# Reading a Minibinder's Interface, One Design at a Time

The target is a CBS domain-containing protein from Cohaesibacter.

Target sequence: MASGIQGIGGTRRRRTMAPSSYQAPRSDGEGKKNMSQDARLAFEKAYSETKVGEILNEKGHQIFAITSSMTLSAAVAELAARKIGNMPVIDTNGGLVGVLSERDIVRATAEIGEEALTHSVSAYMTENPKTCSSDALIVNVMQEMTDGHFRHMPVVDGTRLAGVISIRDIVLHRVTEVEYENLRLKQLMVG

Starting binder, 64 residues: SLEIYFDYTLEELVEILMSFYPDYFTEEEFVEILLDEDDYYYSSNGNRIIFFDENRVSIYRLAQ

Predicted structure:
């Protein structure tokens, strides 16, 4: 089903060995597509076995979190300063206790006005968010996020927040693994 | 030292994703996923970094 790729690029339908969006005329698609059905099947099997922790290691474990005792006003400042719409909420031991979103803040201020800003994050946060562990398979986490219509899932190992995984993380991981495998196959053919 | 691993326009990347996930999301939904402001896409200690720059998505990996 390469027709969609042809439609996008026009003159960029195929690629050279160099990382480039420019494509030379016809030579590379058919041979590469047919060369390694076993390699494709092995890659798809490896993808089906990929765990959340592997993506976190690639992404890094630094996350932006707020504490449950923080005032809503301070939390608003953190969200605004970082230009993000939600943050995990942790206790003093680094344990995940909830998630605070812009929607939670809007709801709180719509209900009681500016007084909401003096209350703690714990008063308005969403408790018991869906989570996964570092040992979870990304294919299952992807399905859970898709079925539940959310895009981010805190990763918790024991009680401690280990990171956040997103649909974007998962889909980009798959793209880069496919492209890495294509590059590796090209290197084996040359060398 | 960073090495550019792959570089796509947003349109190119969405088309690839539609082919990998044909029944999951619309084209518009993939654009929303890729441009999601809430995603952390820089890391001080990770091996992979993703940028948006003028409707391009660049993926970098630390050189071996």
């Amino acid at each position: 089903m390469a027709s969609g790729i042809q439609g996008i690029g026009g003159t960029r339908r195929r690629r050279t060995m160099a990382p480039s969006s420019y494509q030379a005329p016809r030579s590379d698609g058919e041979g590469k597509k047919n060369m390694s059905q076993d390699a494709r099947l092995a890659f798809e099997k490896a993808y089906s076995e990929t765990k959340v922790g592997e993506i976190l290691n690639e992404k890094g474990h630094q996350i932006f979190a707020i504490t449950s005792s923080m005032t809503l006003s301070a939390a608003v400042a953190e969200l605004a300063a970082r230009k993000i719409g939600n943050m995990p909420v942790i206790d003093t031991n680094g344990g995940l206790v909830g998630v605070l979103s812009e929607r939670d803040i809007v709801r709180a201020t719509a209900e009681i006005g500016e007084e909401a800003l003096t209350h703690s994050v714990s008063a308005y946060m969403t408790e018991n968010p869906k989570t996964c562990s570092s040992d979870a398979l990304i294919v299952n986490v992807m399905q859970e996020m898709t079925d539940g219509h959310f895009r981010h899932m805190p990763v918790v190992d024991g009680t401690r927040l280990a990171g956040v995984i997103s649909i974007r993380d998962i889909v980009l991981h798959r793209v880069t693994e496919v492209e890495y495998e294509n590059l590796r196959l090209k290197q084996l053919m040359v060398g | 030292s960073l090495e550019i691993y792959f570089d796509y326009t947003l349109e190119e990347l969405v088309e690839i994703l539609m082919s990998f996930y044909p029944d999951y999301f619309t084209e518009e939904e993939f654009v929303e996923i890729l441009l999601d402001e809430d995603d952390y896409y820089y890391s001080s200690n990770g091996n992979r970094i993703i940028f948006f720059d003028e409707n391009r998505v660049s993926i970098y990996r630390l050189a071996q």

The structures and binding effects described here are plausible, but all of them are computed predictions, not measurements.

## 1. L34A, S43N and G46A

Problem: The starting design is the first template. L34A trims a leucine in the binder's helix 2, while S43N and G46A alter the loop after it. Determine whether the variant is predicted to retain, exceed or fall short of the template's binding.

Solution: It falls short of it. The binder's Leu34 packs against the target's Leu172, and its backbone hydrogen-bonds to the target's Arg168. Ala34 keeps only the backbone bond. Ser43 reaches the backbone of the target's Lys59, whereas Asn43 holds nothing steadily. Position 46 only grazes the target either way. The pose also shifts, and the binder's Asp39 loses its salt bridge with Arg168. Alanine is probably too small to replace leucine here, though the three substitutions are not separated. The template is unchanged.

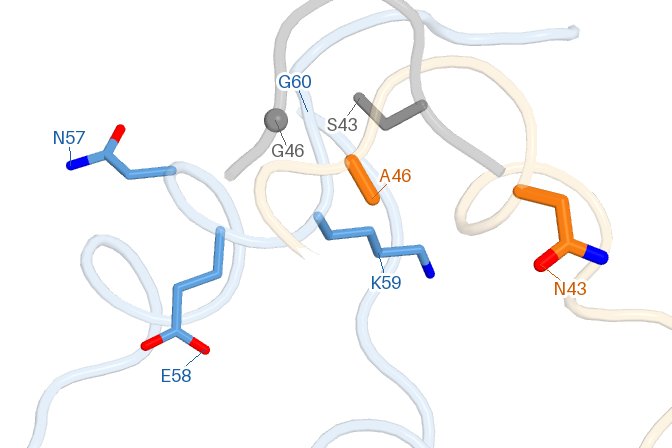
Close-up of G46A and S43N, with the old side chains gray, the new ones orange and the target's Asn57, Glu58, Lys59 and Gly60 blue. Each close-up shows one of several predicted models, with close polar atoms joined by dashes; the description keeps to bonds found in a majority of the models.

## 2. D36S, R56I and I59R

Problem: D36S sits at the end of the binder's helix 2; R56I and I59R are in strand 3. Tell me plainly whether this trio is expected to help or harm the binder's binding.

Solution: It harms it, by the prediction. In the template, the binder's Asp36 forms a salt bridge with the target's Arg151. Ser36 only brushes the target's Lys83 and Arg168. Ile59 packs on the target's Thr176, and Arg59 finds no steady partner. Position 56 has none before or after. Nearby, the binder's Tyr5 and Phe6 also let go of Thr176. A likely factor is that serine has no charge to offer Arg151, but I59R may share the blame. The starting design remains the template.

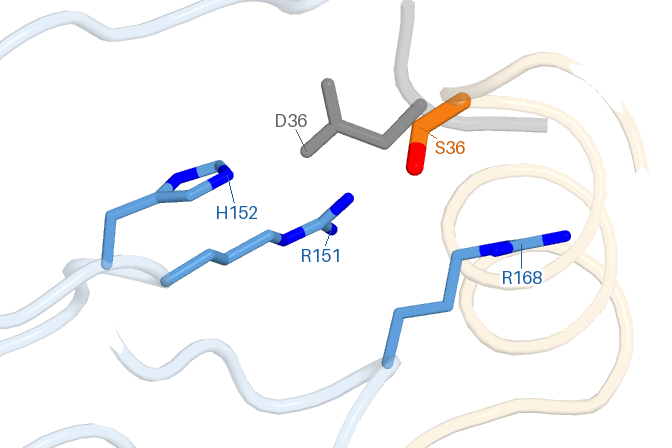
Close-up of D36S with the target's Arg151, His152 and Arg168.

## 3. I33K and N45A

Problem: I33K places a lysine in the middle of the binder's helix 2, and N45A shortens a loop side chain. Does this pair weaken the predicted interaction between the binder and the target?

Solution: Yes, it weakens the interaction, and by a wide margin in the prediction. The binder's Ile33 packs on the target's Ile167 and Arg168, while Asn45 sits lightly near Gly60, His61 and Gln62. The variant cannot be placed reliably on the target, so its new contacts can't be read. A plausible reason is that lysine brings a positive charge to a spot beside Arg168, where the template has a greasy side chain. The template stays as it is.

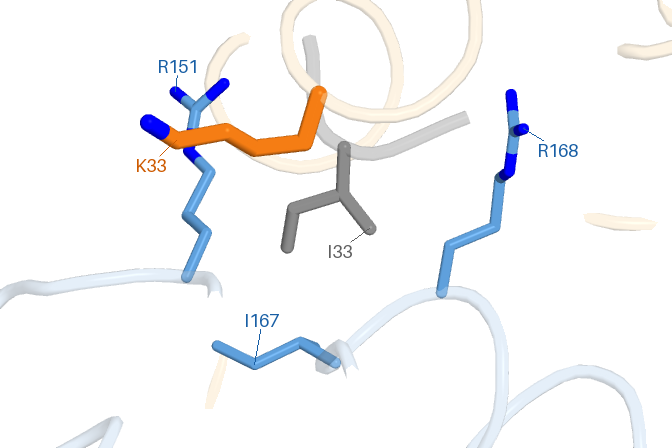
Close-up of I33K, laid onto the earlier design's pose, with the target's Arg151, Ile167 and Arg168.

## 4. E32Y and L35G

Problem: Both substitutions fall in the binder's helix 2: E32Y swaps an acid for an aromatic, and L35G removes a side chain. Is the variant predicted to bind the target worse?

Solution: Yes, much worse. The binder's Glu32 forms a salt bridge with the target's Arg151, and its backbone hydrogen-bonds to the same residue. Leu35 makes no steady contact with the target. The model gives no dependable placement for the variant. Tyrosine carries no negative charge to answer Arg151, which probably matters, but L35G could contribute too. Neither substitution is carried forward.

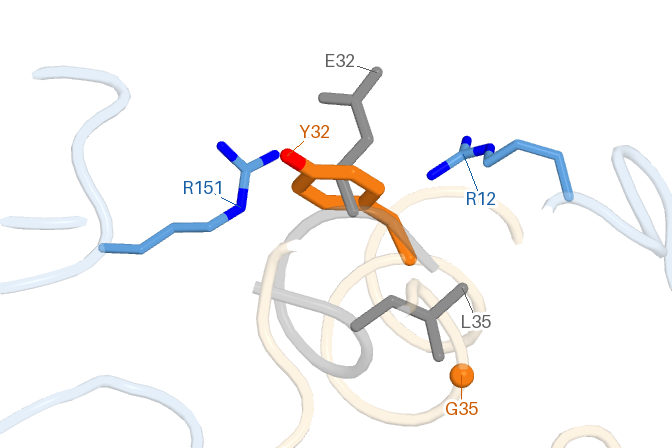
Close-up of E32Y and L35G with the target's Arg12 and Arg151.

## 5. L2E, Y5F and T9S

Problem: These three substitutions lie in or beside the binder's strand 1. Determine whether the variant is predicted to retain, exceed or fall short of the template's binding.

Solution: It retains it, more or less. Positions 2 and 9 have no steady contact with the target in either version. The binder's Tyr5 packs on the target's Thr176 and Tyr180, and Phe5 loses both. Phe6 also leaves Thr176. In exchange, the pose shifts and the binder's Ile4 settles on Tyr180, which may make up for the loss. With no predicted gain, the starting design is still the template.

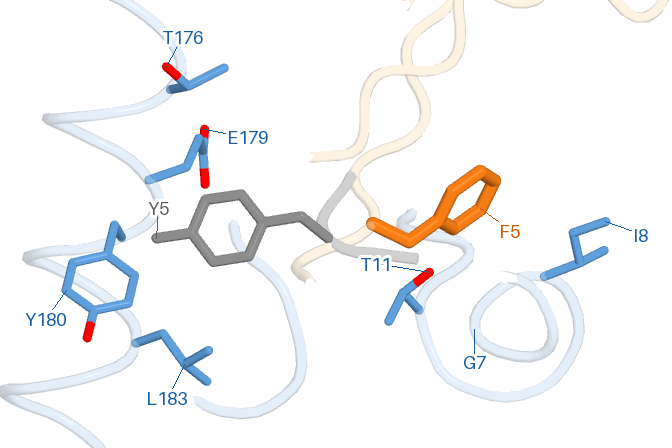
Close-up of Y5F with the target's Gly7, Ile8, Thr11, Thr176, Glu179, Tyr180 and Leu183.

## 6. F25H, L34M and R48I

Problem: F25H changes an aromatic in the loop between the binder's helices, L34M a leucine in helix 2, and R48I a charged residue in strand 2. Tell me plainly whether the trio is expected to help or harm binding.

Solution: It harms it, according to the model. The binder's Phe25 packs on the target's Met142, Thr146 and Ile167. His25 keeps Thr146, adding a hydrogen bond, but loses the other two. Met34 holds on well, touching Arg168, Val171 and Leu172. Arg48 has salt bridges with the target's Glu58 and Glu177; Ile48 has only a faint touch on Thr176. Histidine is more polar than phenylalanine, so it probably suits Met142 and Ile167 less well, although the loss at 48 can't be ruled out as the cause. The template does not change.

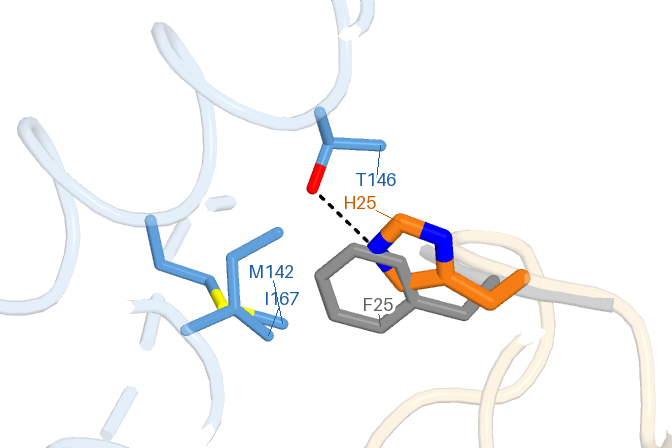
Close-up of F25H, the old binder laid onto the new pose, with the target's Met142, Thr146 and Ile167.

## 7. F20L, D38P and Y42E

Problem: F20L is in the binder's helix 1; D38P and Y42E are in the loop after helix 2. Does this trio weaken the predicted interaction?

Solution: No, the interaction is predicted to tighten. Leu20 keeps Phe20's packing on the target's Val175 and Val178 but gives up Arg174. Asp38 bonds to the backbone of the target's Gly85, whereas Pro38 packs on Ile84 and its backbone hydrogen-bonds to Arg168. Glu42 lightly touches Lys59, where Tyr42 has no steady contact. The binder's unchanged Glu37 gains hydrogen bonds to the target's His152 and Ser166. These new contacts around 37 and 38 probably outweigh what is lost, though no single substitution can claim the gain. All three are carried forward in the new template.

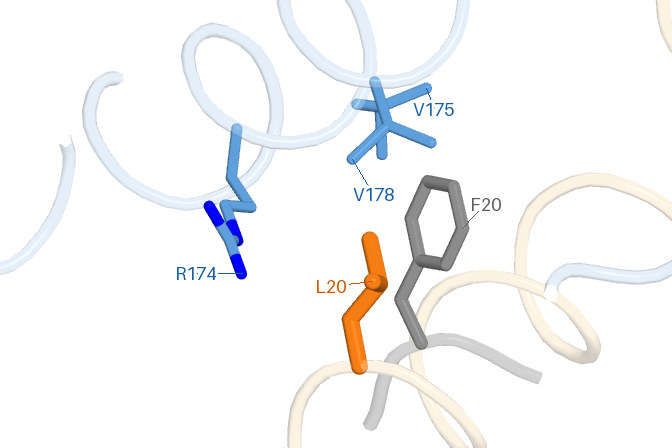
Close-up of F20L with the target's Arg174, Val175 and Val178.

## 8. Y21L and N47K

Problem: Y21L replaces an aromatic just after the binder's helix 1, and N47K adds a charge just before strand 2. Is the variant predicted to bind the target worse?

Solution: Yes, worse. The binder's Tyr21 hydrogen-bonds to the target's Tyr47 and packs on Met142, Val171 and Arg174. Leu21 keeps only Met142 and Val171. Position 47 lightly touches the target's Glu58 in both versions. Leucine lacks tyrosine's aromatic ring, which is the likelier source of the loss. The template from design 7 stands.

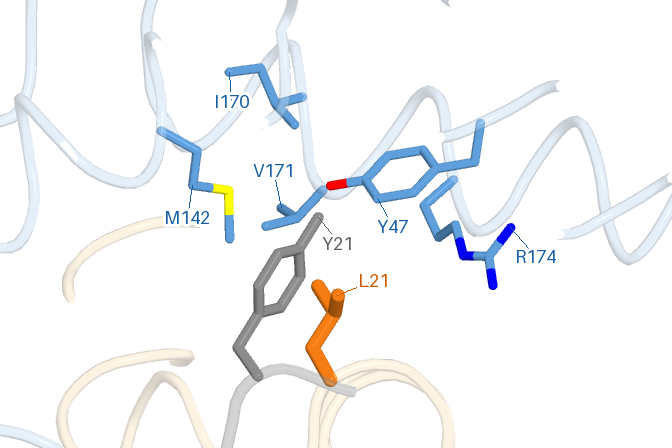
Close-up of Y21L with the target's Tyr47, Met142, Ile170, Val171 and Arg174.

## 9. E37G and G46M

Problem: Both substitutions are in the loop joining the binder's helix 2 to strand 2. Determine whether the variant is predicted to retain, exceed or fall short of the template's binding.

Solution: It roughly retains it. The binder's Glu37 hydrogen-bonds to the target's His152 and Ser166, though its negative charge also lies close to Asp169. Gly37 keeps just a backbone hydrogen bond to Arg168. Position 46 has no steady contact either way. Meanwhile, the binder's Asp39 gains a salt bridge with the target's Lys83, which may offset the loss. The template is kept.

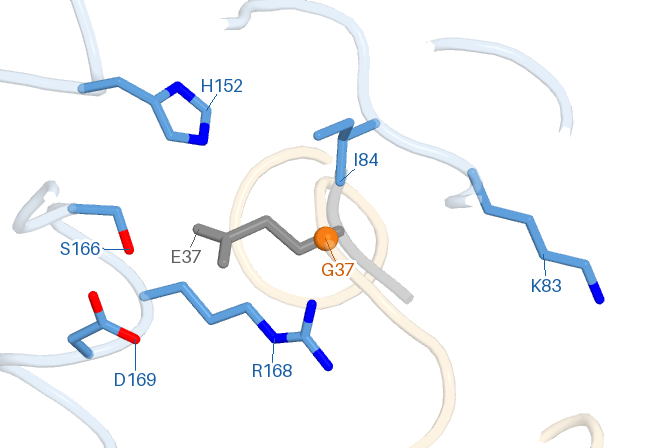
Close-up of E37G with the target's Lys83, Ile84, His152, Ser166, Arg168 and Asp169.

## 10. I4L and F51K

Problem: I4L is a subtle change in the binder's strand 1, and F51K a drastic one in strand 2. Tell me plainly whether the pair is expected to help or harm binding.

Solution: Neither, really, in the prediction. The binder's Ile4 packs on the target's Tyr180 and Leu183, and Leu4 loses both. As the pose shifts, Tyr5 picks up Thr176 and Tyr180, and Phe6 picks up Thr176. Position 51 touches nothing on the target before or after. Neighbors in strand 1 seem able to cover for one another. The template is not replaced.

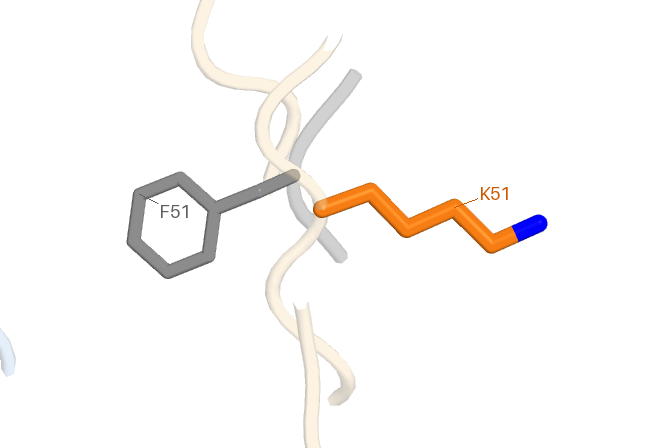
Close-up of F51K, the old binder laid onto the new pose, with no target residue close enough to be drawn.

## 11. Y8R, L34D and E42D

Problem: Y8R is in the binder's strand 1, L34D in helix 2 and E42D in the following loop. Does the trio weaken the predicted interaction?

Solution: Yes, it weakens it severely in the prediction. The binder's Tyr8 packs on the target's Val175 and Glu179 and hydrogen-bonds to the latter. Leu34 packs on Arg168 and Leu172, and Glu42 grazes Lys59. The variant's docking is too uncertain to show what replaces these contacts. A charged aspartate probably sits poorly against Leu172, but Y8R may be just as costly. The template holds.

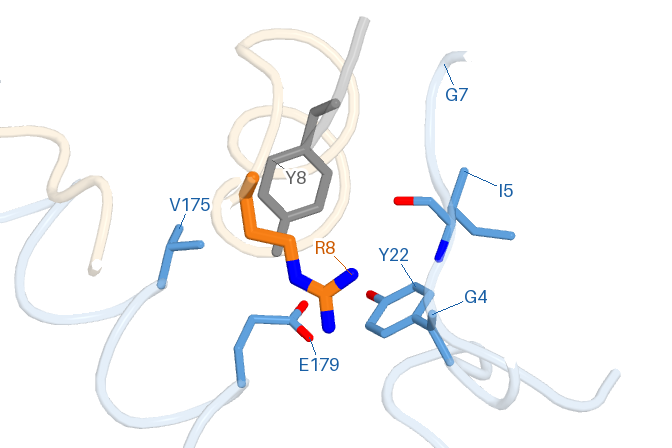
Close-up of Y8R, laid onto the earlier design's pose, with the target's Gly4, Ile5, Gly7, Tyr22, Val175 and Glu179.

## 12. Y24L, I33L and P38V

Problem: Y24L is in the loop between the binder's helices, I33L in helix 2 and P38V in the loop beyond. Is the variant predicted to bind the target worse?

Solution: Yes, worse. Leu33 packs on the same target residues as Ile33: Arg151, Ile167 and Arg168. Leu24 keeps Tyr24's contact with Thr146 but loses Met142. Val38 gives up Pro38's packing on Ile84 and its backbone bond to Arg168. The binder's Glu32 loses its salt bridge with Arg151, and Glu37 its hydrogen bonds to His152 and Ser166. Those polar losses probably matter more than the mild change at 33. The template is unaltered.

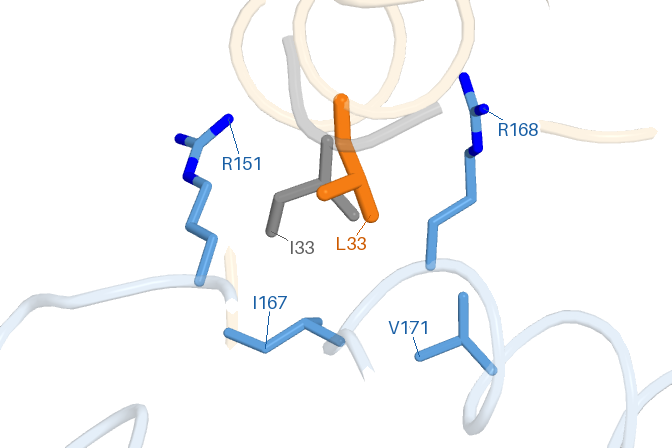
Close-up of I33L with the target's Arg151, Ile167, Arg168 and Val171.

## 13. Y5I, Y21F and R48L

Problem: Y5I is in the binder's strand 1, Y21F at the end of helix 1 and R48L in strand 2. Determine whether the variant is predicted to retain, exceed or fall short of the template's binding.

Solution: It retains it, near enough. Phe21 loses Tyr21's hydrogen bond to the target's Tyr47 but packs on that residue and keeps Met142, Val171 and Arg174. Ile5 packs on Thr176, Glu179 and Tyr180, where Tyr5 has only light contacts. Leu48 packs on Glu58, while Arg48 in this template has no steady partner. Against that, the binder's Ile4 loses Tyr180. Keeping an aromatic ring at 21 probably preserves most of that residue's grip. The template remains in place.

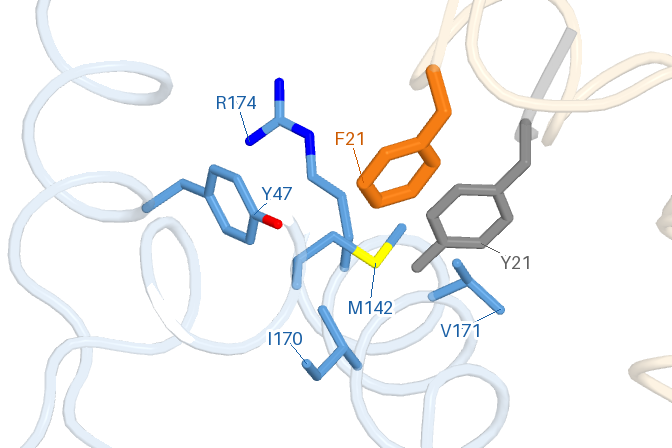
Close-up of Y21F with the target's Tyr47, Met142, Ile170, Val171 and Arg174.

## 14. E32Y and F52D

Problem: E32Y returns in the binder's helix 2, now paired with F52D in strand 2. Tell me plainly whether the pair is expected to help or harm binding.

Solution: It harms it, the model predicts. Glu32's salt bridge with the target's Arg151 disappears, and Tyr32 finds nothing steady instead. Position 52 has no steady contact either way. The binder's Phe6, Leu20 and Phe25 each gain a contact, but evidently not enough to compensate. As before, the missing negative charge opposite Arg151 is the likely reason. The template carries on unchanged.

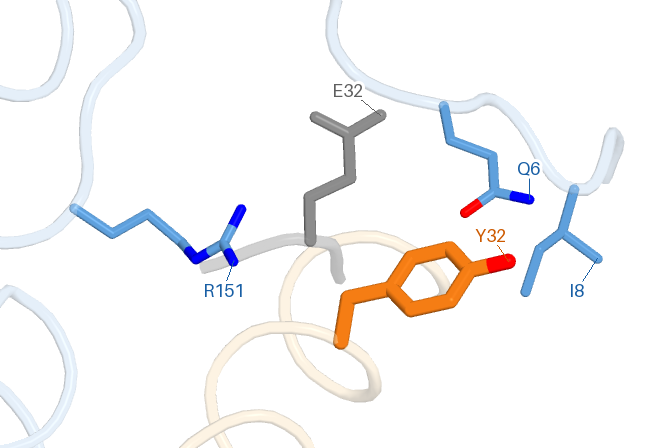
Close-up of E32Y with the target's Gln6, Ile8 and Arg151.

## 15. L17I and R48L

Problem: L17I reshapes a greasy side chain in the binder's helix 1, and R48L is tried again in strand 2. Does the pair weaken the predicted interaction?

Solution: No, the interaction is predicted to tighten. Ile17 keeps Leu17's packing on the target's Val171 but loses Val175. Leu48 packs on Glu58 and Thr176, and its backbone pairs with that of Glu58; Arg48 has no steady contact in the template. The binder's Leu20 also gains Arg174. The contacts point to position 48 more than 17 as the source of the gain, but the two are not separated. Both are carried forward, giving a new template.

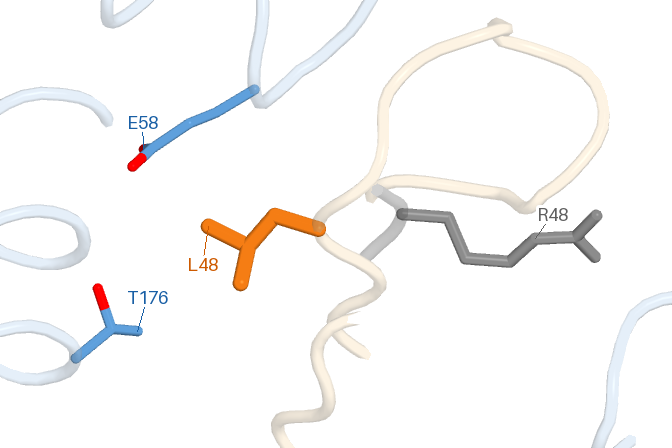
Close-up of R48L with the target's Glu58 and Thr176.

## 16. Y21F and E32D

Problem: Y21F removes a hydroxyl after the binder's helix 1, and E32D shortens an acid in helix 2. Is the variant predicted to bind the target worse?

Solution: Yes, far worse. At stake are Tyr21's hydrogen bond to the target's Tyr47, its packing on Met142, Val171 and Arg174, and Glu32's salt bridge with Arg151. No trustworthy pose emerges to show which survive. Since Y21F is tolerated in design 13, aspartate's shorter reach toward Arg151 is a reasonable suspect, but the contacts don't account for so large a drop. The template from design 15 stays.

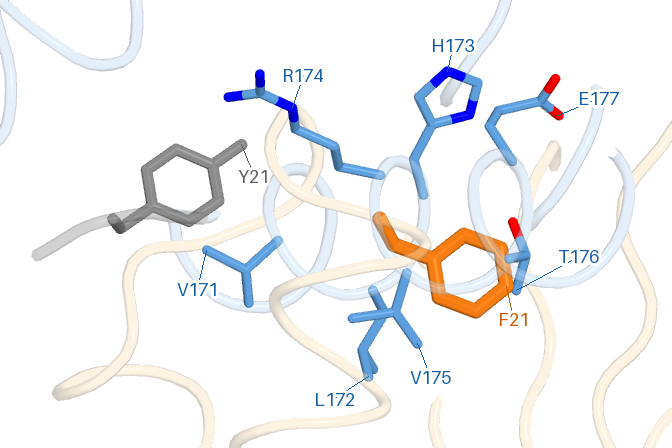
Close-up of Y21F, laid onto the earlier design's pose, with the target's Val171, Leu172, His173, Arg174, Val175, Thr176 and Glu177.

## 17. E37G and G46M

Problem: This loop pair from design 9 is now placed on the newer template. Determine whether the variant is predicted to retain, exceed or fall short of the template's binding.

Solution: It falls far short of it. The binder's Glu37 again hydrogen-bonds to the target's His152 and Ser166, packing on His152 and Arg168. Gly46 lies lightly against Asn57 through Gly60. This time the model cannot settle the variant on the target. Glycine has no side chain to replace Glu37's contacts, but that was equally true in design 9, so the contacts don't explain the different result. The template is retained.

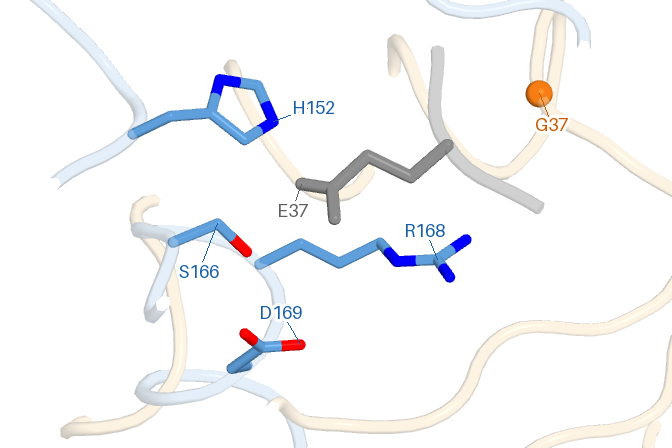
Close-up of E37G, laid onto the earlier design's pose, with the target's His152, Ser166, Arg168 and Asp169.

## The best design

The overall best is the template set by design 15. It carries L17I, F20L, D38P, Y42E and R48L, and is predicted to bind far better than the starting design.

Final binder: SLEIYFDYTLEELVEIIMSLYPDYFTEEEFVEILLDEPDYYESSNGNLIIFFDENRVSIYRLAQ

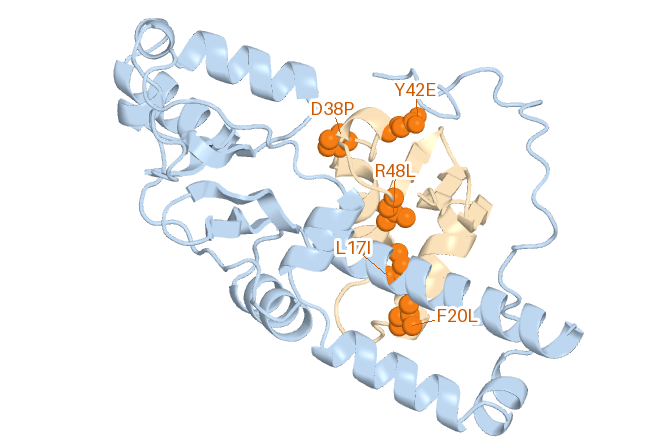
The whole final complex, target pale blue and binder pale orange, with the side chains that differ from the start shown as orange spheres.

## What this target wants from a binder

The predictions favor a greasy face on the binder's helix 1. Leu13, Ile16, Ile17 and Leu20 lie against the target's Val171, Val175 and Val178, and medium-sized aliphatic side chains serve well there. Next to them, aromatics at 21, 24 and 25 cover Met142, Thr146 and Ile167. At 21 the ring seems to matter more than the hydroxyl, though Y21F has a mixed outcome across its two pairings.

Helix 2 needs both charge and grease. A glutamate at 32 faces the target's Arg151, and every design that replaces it is predicted to do worse, always alongside another substitution. Positions 33 and 34 call for aliphatic side chains against Ile167, Arg168 and Leu172. Avoid charge at either, and avoid trimming 34 to alanine.

In the following loop, proline at 38 looks favorable beside Ile84, and valine does not replace its contacts. Glu37 is worth keeping, although its value depends on the surrounding design. At 48, leucine is favored once arginine has lost its salt bridges. Tyr8, which meets Glu179, is best left alone, since the one design with arginine there is predicted to fare very poorly.

Strand 1 is more forgiving at 4 and 5, where neighboring residues appear to share the work. Throughout, these are lessons about predicted binding, and most come from substitutions made together.